# Designing a minibinder against a lactose-specific EIIA protein

The target was the PTS system lactose-specific EIIA component from Enterococcus.

Target sequence: MMGFQIIGVAGDAFDYFFEGARLYLTDEKEAAEESIKAGQALLAQVHTLQTKLIQAEANEEEVPYSVIMSHAQDHLTIAISWGRYCELLLQGGNVHA

Starting minibinder: MSAEAKRRRLEELLAIVRELQAKRPKPIIAQLITLIEDILYENAEKKYSKIIELAEKIIKRYQ

Structure prediction before any mutation:
Amino acid sequence: MMGFQIIGVAGDAFDYFFEGARLYLTDEKEAAEESIKAGQALLAQVHTLQTKLIQAEANEEEVPYSVIMSHAQDHLTIAISWGRYCELLLQGGNVHA
Amino acid sequence: MSAEAKRRRLEELLAIVRELQAKRPKPIIAQLITLIEDILYENAEKKYSKIIELAEKIIKRYQ
């Protein structure tokens, strides 16, 4: 359950970041900022899910590993990396505004 | 503890958790590493105390 939620939310965040980068690179900067902000809000939701998962592990509750959890980590890493790339784009755009 | 002191503590814990992961990889430790890295990157100071607590418990469990 938690792994499927992380996959879904992280995937949505990546989609927003990718679209944000695309919009920025085609000079649609206001729309790009809106898309990037949406991705960032979704990553904040992922932090909440991760905290719950890690809390269960810290309480020595059984948290079974599954391929779903490994896949969730892959999606999350991709989404975080793209979010950081988008931030660099916005910083460069602000300097040249 | 100040936010700056908590940030330094998280950086110390991150190094320890990374060493644990390198020795004996576990998916939950990978999740903890990613969470610590991202809250430090975002400077999410309100989350520092909770994540410090969790990281210390995980390290104690898997040391």
């Amino acid at each position: 359950m938690m792994g499927f939620q992380i996959i879904g939310v992280a995937g949505d965040a990546f989609d927003y970041f990718f679209e944000g980068a695309r919009l920025y690179l085609t000079d649609e900067k206001e729309a790009a900022e809106e898309s990037i902000k949406a991705g960032q809000a979704l990553l904040a939701q992922v932090h909440t899910l991760q905290t719950k998962l890690i809390q269960a592990e810290a309480n020595e509750e059984e948290v079974p590993y599954s391929v779903i959890m490994s896949h969730a980590q892959d999606h999350l890493t991709i989404a975080i990396s793209w979010g950081r790339y988008c931030e660099l784009l916005l910083q460069g755009g602000n300097v040249h505004a | 503890m100040s936010a700056e002191a908590k940030r330094r503590r998280l950086e110390e814990l991150l190094a320890i958790v990374r060493e644990l992961q390198a020795k004996r990889p576990k998916p939950i430790i990978a999740q903890l590493i990613t969470l610590i890295e991202d809250i430090l990157y975002e400077n999410a100071e309100k989350k520092y105390s909770k994540i410090i607590e969790l990281a210390e418990k995980i390290i104690k469990r898997y040391q």

All structures here were computed rather than measured, so every effect on binding should be read as a prediction.

## Round 1: L35→V and I58→R

Binder L35 lay against the target's H47, Q50 and I54, while binder I58 rested on target E57 and A58. Mutating both caused a large predicted loss, and the starting design remained the running best. The variant could not be placed reliably on the target. Valine may have been too short, or arginine too long and polar for its site.

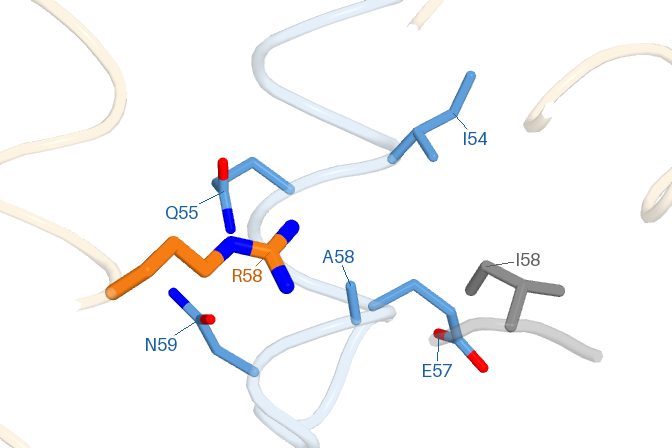
I58→R overlaid on the earlier pose near target E57 and A58, with the old side chain gray, the new one orange and target residues blue. Here and below, any dashes link polar atoms that lie close in one sampled model; the discussion ignores those that don't recur across predictions.

## Round 2: T34→E and I58→L

Binder T34 hydrogen-bonded to target Q73 and touched L76; I58 met target E57 and A58. The pair was predicted to be harmless but brought no clear gain, and was not kept. E34 retained its predecessor's partners, added a hydrogen bond to target T77 and reached I80, while L58 matched isoleucine's contacts. The cost of partly burying a charge may have offset the additions.

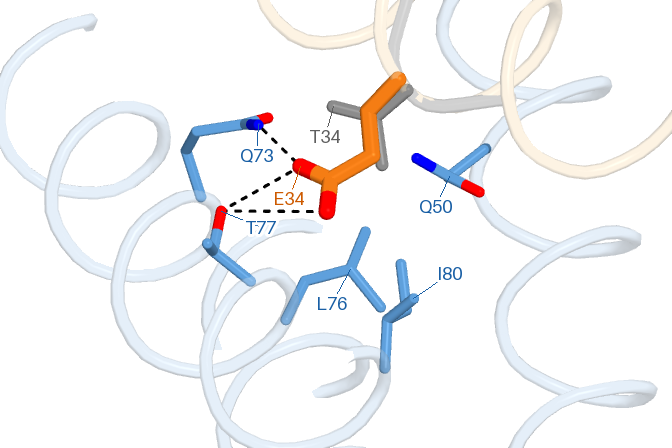
T34→E beside target Q73, L76, T77 and I80.

## Round 3: Q31→E, L54→I and K57→R

Binder Q31 formed hydrogen bonds with target Q50 and Q73. Binder L54 sat on target I54 and Q55, and binder K57 on target A58. With all three replaced, the modelled interaction became much weaker. No dependable binding arrangement emerged. Glutamate lacks glutamine's hydrogen-bond donor and is costly to bury, though either companion mutation could also have been responsible.

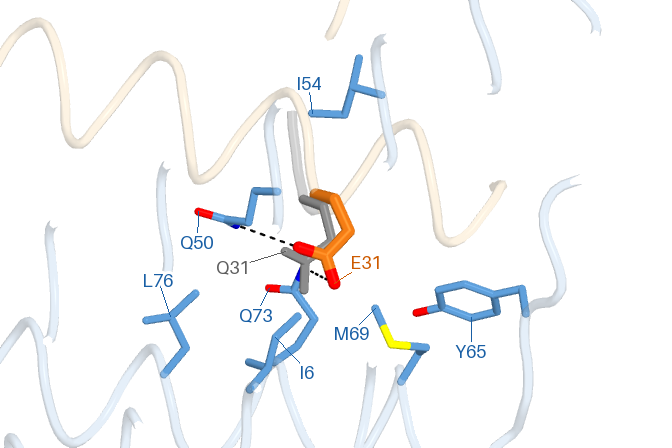
Q31→E among target I6, Q50, M69 and Q73.

## Round 4: L32→A and L35→E

Both binder leucines touched target I54, and L35 also met H47 and Q50. This variant was predicted to bind far worse, and its position on the target was uncertain. Shortening one leucine and swapping the other for a charged residue probably stripped the nonpolar cover from target I54.

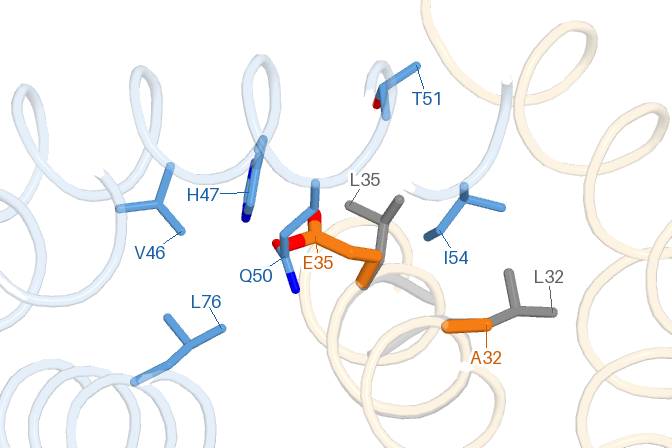
L35→E and L32→A overlaid on the earlier pose near target H47, Q50 and I54.

## Round 5: L35→I

Here binder L35, which spanned target H47, Q50 and I54, was exchanged for its isomer. The result was a predicted loss. I35 still touched target H47 and Q50 but no longer I54. Isoleucine is similarly hydrophobic but branches nearer the backbone, so the site appeared to depend on leucine's shape.

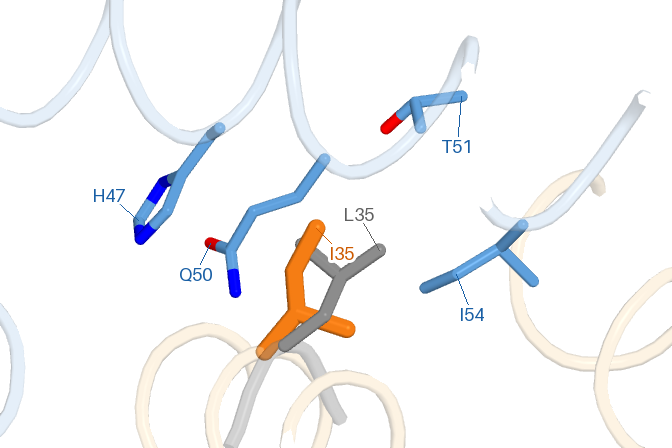
L35→I beside target H47, Q50 and I54.

## Round 6: K47→N and L54→T

Binder K47 hydrogen-bonded to target H47, and binder L54 leaned on target I54 and Q55. Together the mutations were predicted to be harmful. N47 had no lasting partner, although T54 kept both of leucine's. Binder I39 gained contact with target H47, but D38 stopped packing there and K50 lost its hydrogen bond to target Q55. The shorter side chains may have loosened the binder's third helix from the target.

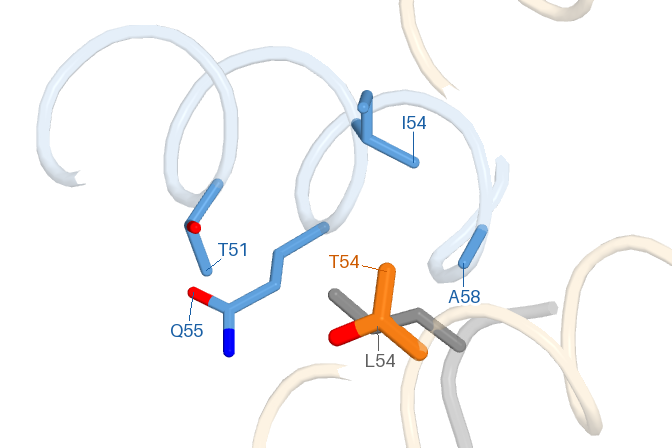
L54→T next to target I54 and Q55.

## Round 7: L32→D and R61→F

Binder L32 touched target I54. Binder R61 made a salt bridge and a backbone hydrogen bond with target E57, and lay against E60. The modelled interaction weakened sharply, leaving no trustworthy complex to inspect. Each substitution looked mismatched: aspartate put a charge beside a hydrocarbon, and phenylalanine could not pair with an acid.

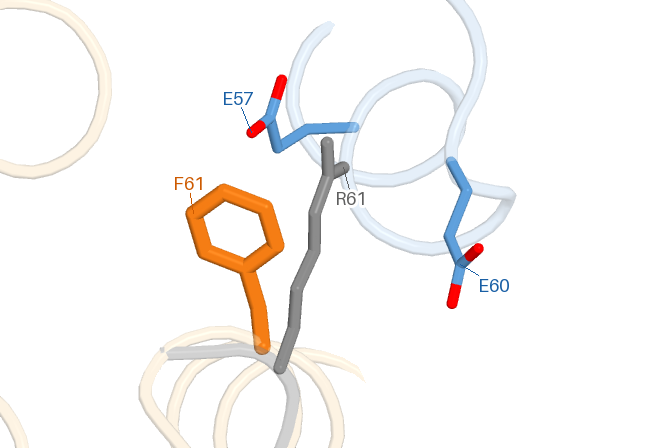
R61→F overlaid on the earlier pose near target E57 and E60.

## Round 8: D38→S and Y41→H

Binder D38 hydrogen-bonded to target H47, touched H47 and I80, and formed a salt bridge with R84. Binder Y41 lay on target R84 and E87, hydrogen-bonding to the latter. The double mutant was predicted to bind better and became the running best.

S38 touched only target H47, H41 preserved tyrosine's contacts, and binder E42 picked up a hydrogen bond to H47. Removing a charge from beside nonpolar target I80 may have outweighed the lost salt bridge, but neither mutation was tested alone.

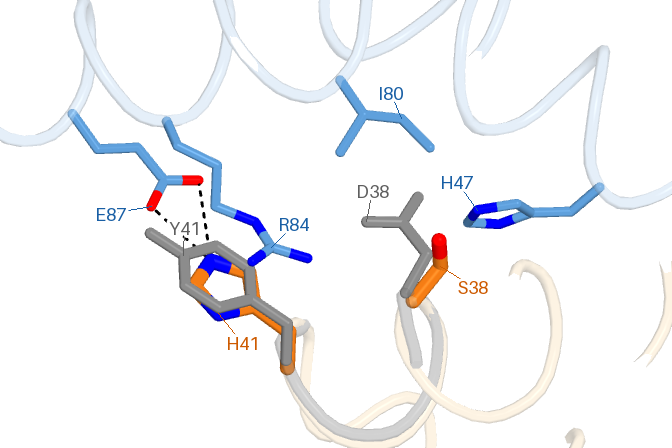
D38→S and Y41→H with target H47, I80, R84 and E87.

## Round 9: V17→L and R61→K

Binder V17, in the first helix, had no persistent target contact; R61 engaged target E57 and E60. The mutations produced a predicted gain, and both were carried forward. K61 kept the salt bridge and backbone hydrogen bond to target E57 but left E60, while binder L35 slipped off target I54. These contacts did not explain the gain. L17 stayed away from the target and might have stabilized the binder's fold.

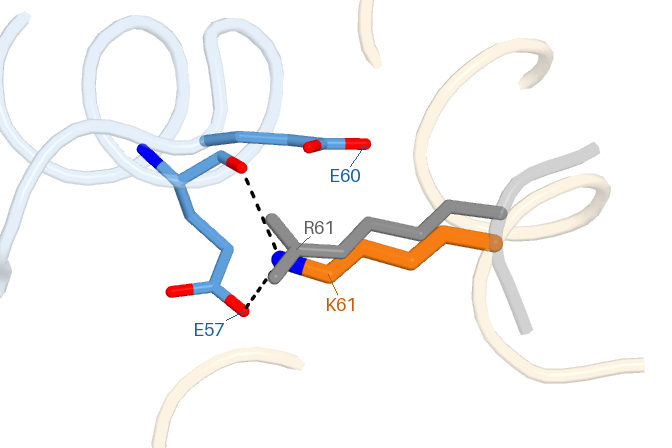
R61→K beside target E57 and E60.

## Round 10: L35→R, K50→H and Y62→M

In the running best, binder L35 met target H47 and Q50, binder K50 hydrogen-bonded to target Q55, and binder Y62 both touched and hydrogen-bonded to target E57. A large predicted loss followed, with no convincing placement of the binder. Likely causes included the charge at position 35, histidine's shorter reach and the missing tyrosine hydroxyl.

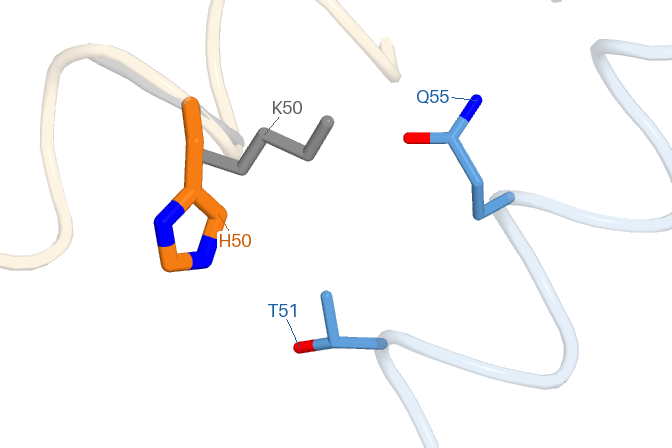
K50→H overlaid on the earlier pose near target T51 and Q55.

## Round 11: Q31→M, I39→R and I58→L

Binder Q31 hydrogen-bonded to target Q50 and Q73, I39 grazed target H47, and I58 lay on target I54, E57 and A58. The modelled interaction grew stronger, making this triple mutant the running best.

M31 nestled among target I6, Q50, L53 and M69, retaining a backbone hydrogen bond with Q50. R39 only brushed target H47 and T51, L58 kept the same partners, and binder L35 now reached target T51 and I54. Flexible, nonpolar methionine plausibly suited its largely hydrophobic pocket, although its contribution was not isolated.

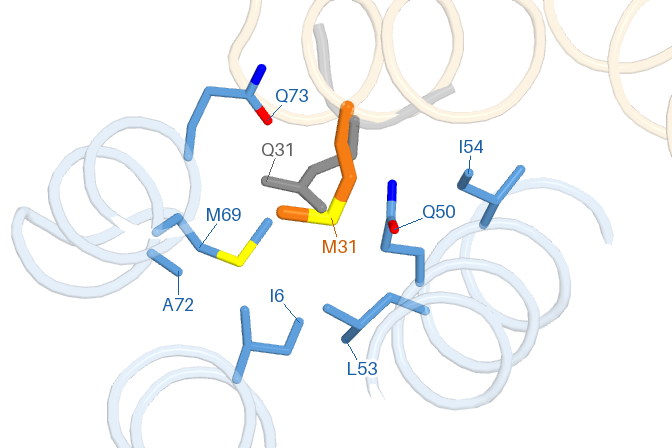
Q31→M among target I6, Q50, L53 and M69.

## Round 12: I28→L, I36→V and N43→D

Binder I28 sat against target L53, I54 and E57, whereas I36 and the loop residue N43 had no regular target partner. The combination was predicted to be very harmful. L28 kept target L53 and E57 but traded I54 for V63 and Y65. That shift may have impaired the fit, and the other mutations could have disturbed the binder itself.

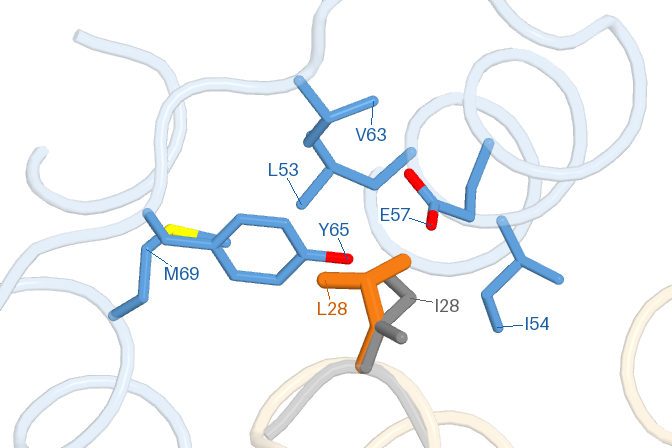
I28→L near target L53, I54, E57, V63 and Y65.

## Round 13: I28→L and I29→V

Binder I28, on target L53, I54 and E57, was mutated along with I29, which made no steady contact. Predicted binding was worse than for the running best. L28 touched target E57, V63 and Y65, abandoning both L53 and I54, while V29 remained uninvolved. The new neighbors apparently did not compensate for the lost hydrophobic pair.

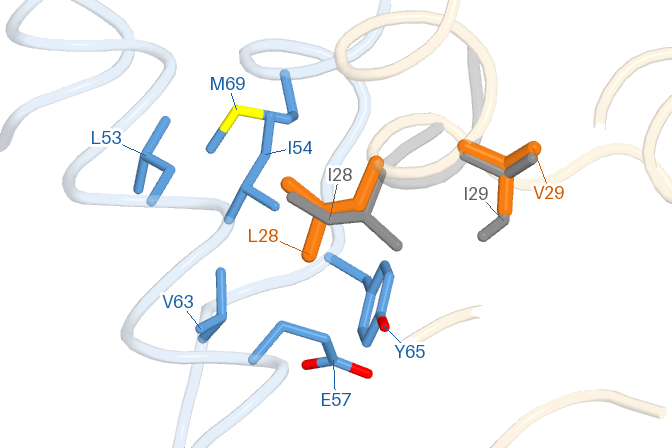
I28→L, from the variant with I29→V, near target L53, I54, V63 and Y65.

## Round 14: I28→L

This round changed only binder I28, the partner of target L53, I54 and E57. The modelled interaction became weaker. L28 met target L53, E57 and V63, and binder A30 gained a backbone hydrogen bond with target Q73, but both L28 and L35 lost target I54. Leucine alone was thus enough for a predicted loss, probably because isoleucine's branching fitted better against I54.

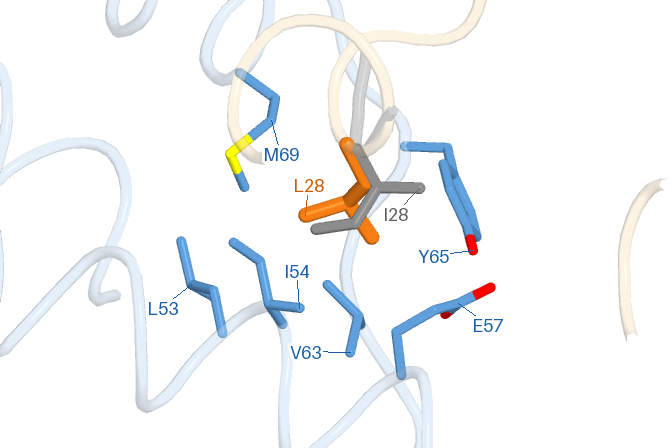
I28→L with target L53, I54, E57 and V63.

## Round 15: I28→L and K46→D

The same replacement of binder I28, beside target L53, I54 and E57, was paired with a charge reversal at binder K46, outside the interface. This too was a predicted loss. D46 found no partner, L28 touched target L53, E57 and V63, and L35 again left target I54. The resemblance to the single mutant suggested that aspartate changed little.

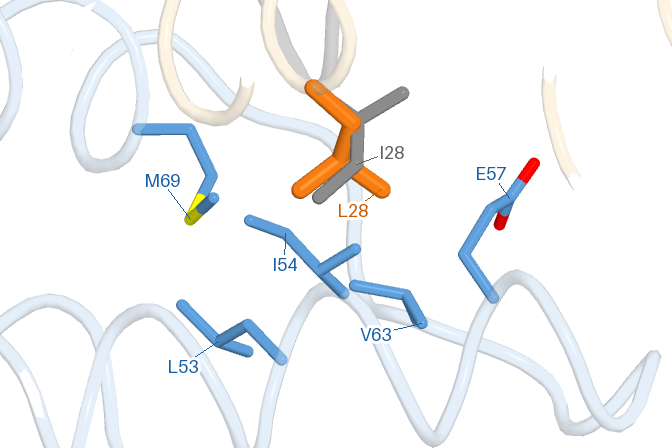
I28→L beside target L53, I54, E57 and V63.

## Round 16: S38→Y and K61→R

Binder S38 touched target H47, and K61 was paired with target E57. The variant was predicted to bind much worse. Y38 still met H47 and R61 regained target E60, but binder A30 lost target Q73, and M31 lost target I6 and its backbone bond with Q50. Since earlier designs had accommodated R61, the bulky tyrosine was the likelier cause, perhaps displacing the second helix.

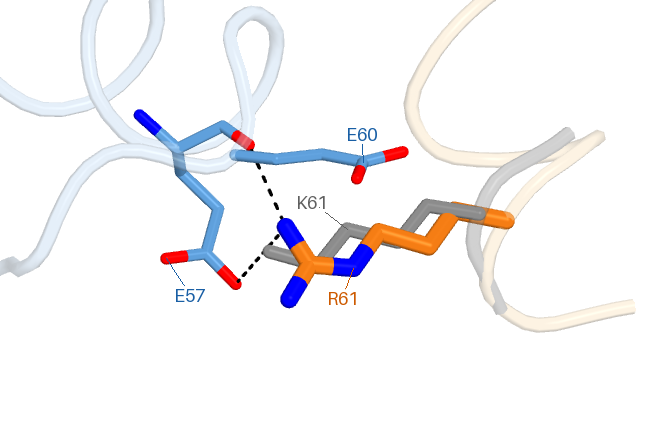
K61→R next to target E57 and E60.

## Round 17: M31→Y, T34→F and S38→Y

Binder M31 occupied the pocket of target I6, Q50, L53 and M69; T34 engaged target Q73 and L76; S38 touched target H47. Introducing three aromatic residues gave a large predicted loss. No reliable complex was obtained, possibly because rings on successive helical turns crowded a closely fitting face.

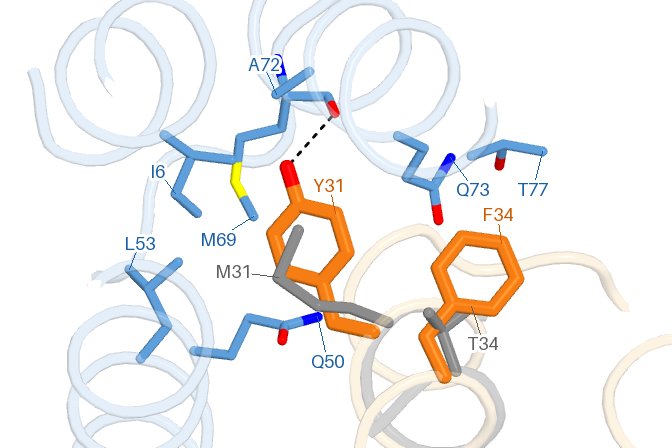
M31→Y and T34→F near target I6, Q50, M69 and Q73.

## Round 18: P27→M, K50→Y and L54→N

Binder P27 rested on target Y65, binder K50 hydrogen-bonded to target Q55, and binder L54 covered target I54 and Q55. The modelled interaction became far weaker. M27 added target M69, and Y50 lay on target T51 and Q55 while keeping the hydrogen bond. However, N54 merely skimmed the surface, and binder A30 and M31 lost target Q73 and I6, respectively. Losing leucine's nonpolar packing may have outweighed the additions.

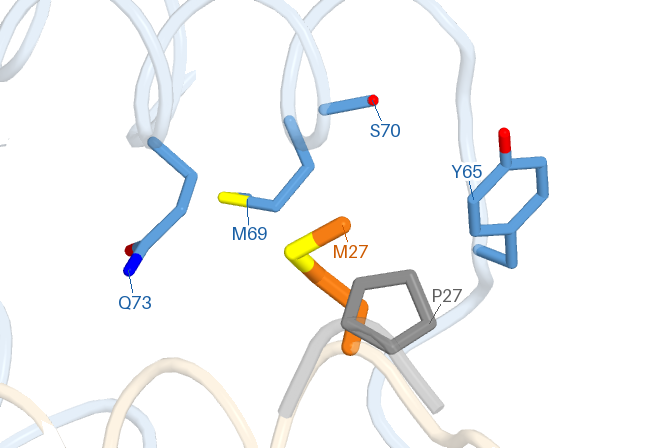
P27→M beside target Y65 and M69.

## Round 19: I51→T

Binder I51, in the third helix, had no sustained contact with the target. Its replacement was predicted to be helpful and was kept. The threonine made no target contact either, and binder L35 lost its contact with target T51. The interface offered no explanation; a subtle change in the packing of the binder's helices was one possibility.

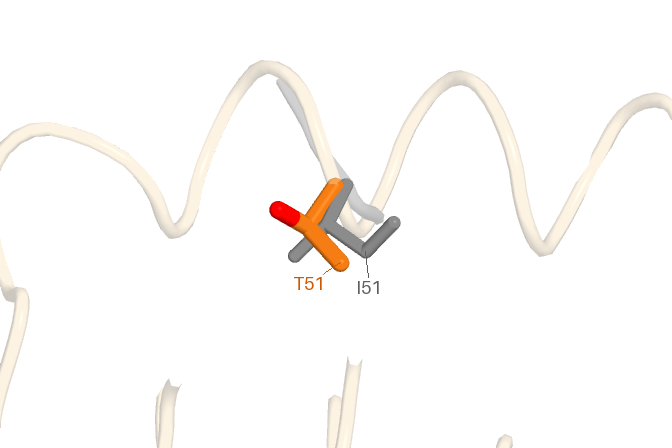
I51→T, with no target residue close enough to be drawn.

## What the target wants from a binder

The overall best design came from round 19 and was predicted to bind far better than the start, with a confidently modelled interface. It carried V17→L, Q31→M, D38→S, I39→R, Y41→H, I51→T, I58→L and R61→K.

Final minibinder: MSAEAKRRRLEELLAILRELQAKRPKPIIAMLITLIESRLHENAEKKYSKTIELAEKLIKKYQ

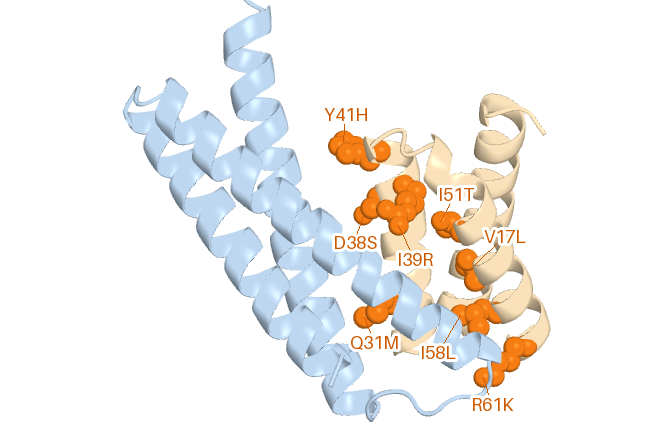
The final complex, with the target pale blue, the binder pale orange and side chains that differ from the start shown as orange spheres.

The predictions favored a nonpolar center around target I54, formed by binder I28, L32, L35, L54 and L58, with M31 extending toward target I6, L53 and M69. Shape mattered most clearly at positions 28 and 35, where single mutations showed preferences for isoleucine and leucine, respectively.

Around that center, the favored design used polar side chains: binder T34 for target Q73, a small S38 and an acidic E42 for H47, H41 for E87, K50 for Q55, and a positive K61 with Y62 for E57. Evidence for these choices came from combined mutations or contacts alone and was less certain.

The predictions argued against charges at binder positions 31, 32 and 35, small polar residues at 54, aromatic bulk along 31, 34 and 38, and loss of the positive charge at 61, though each was tried only alongside other mutations. They favored a close fit over a longer tally of contacts, and suggested that residues away from the interface also deserved attention.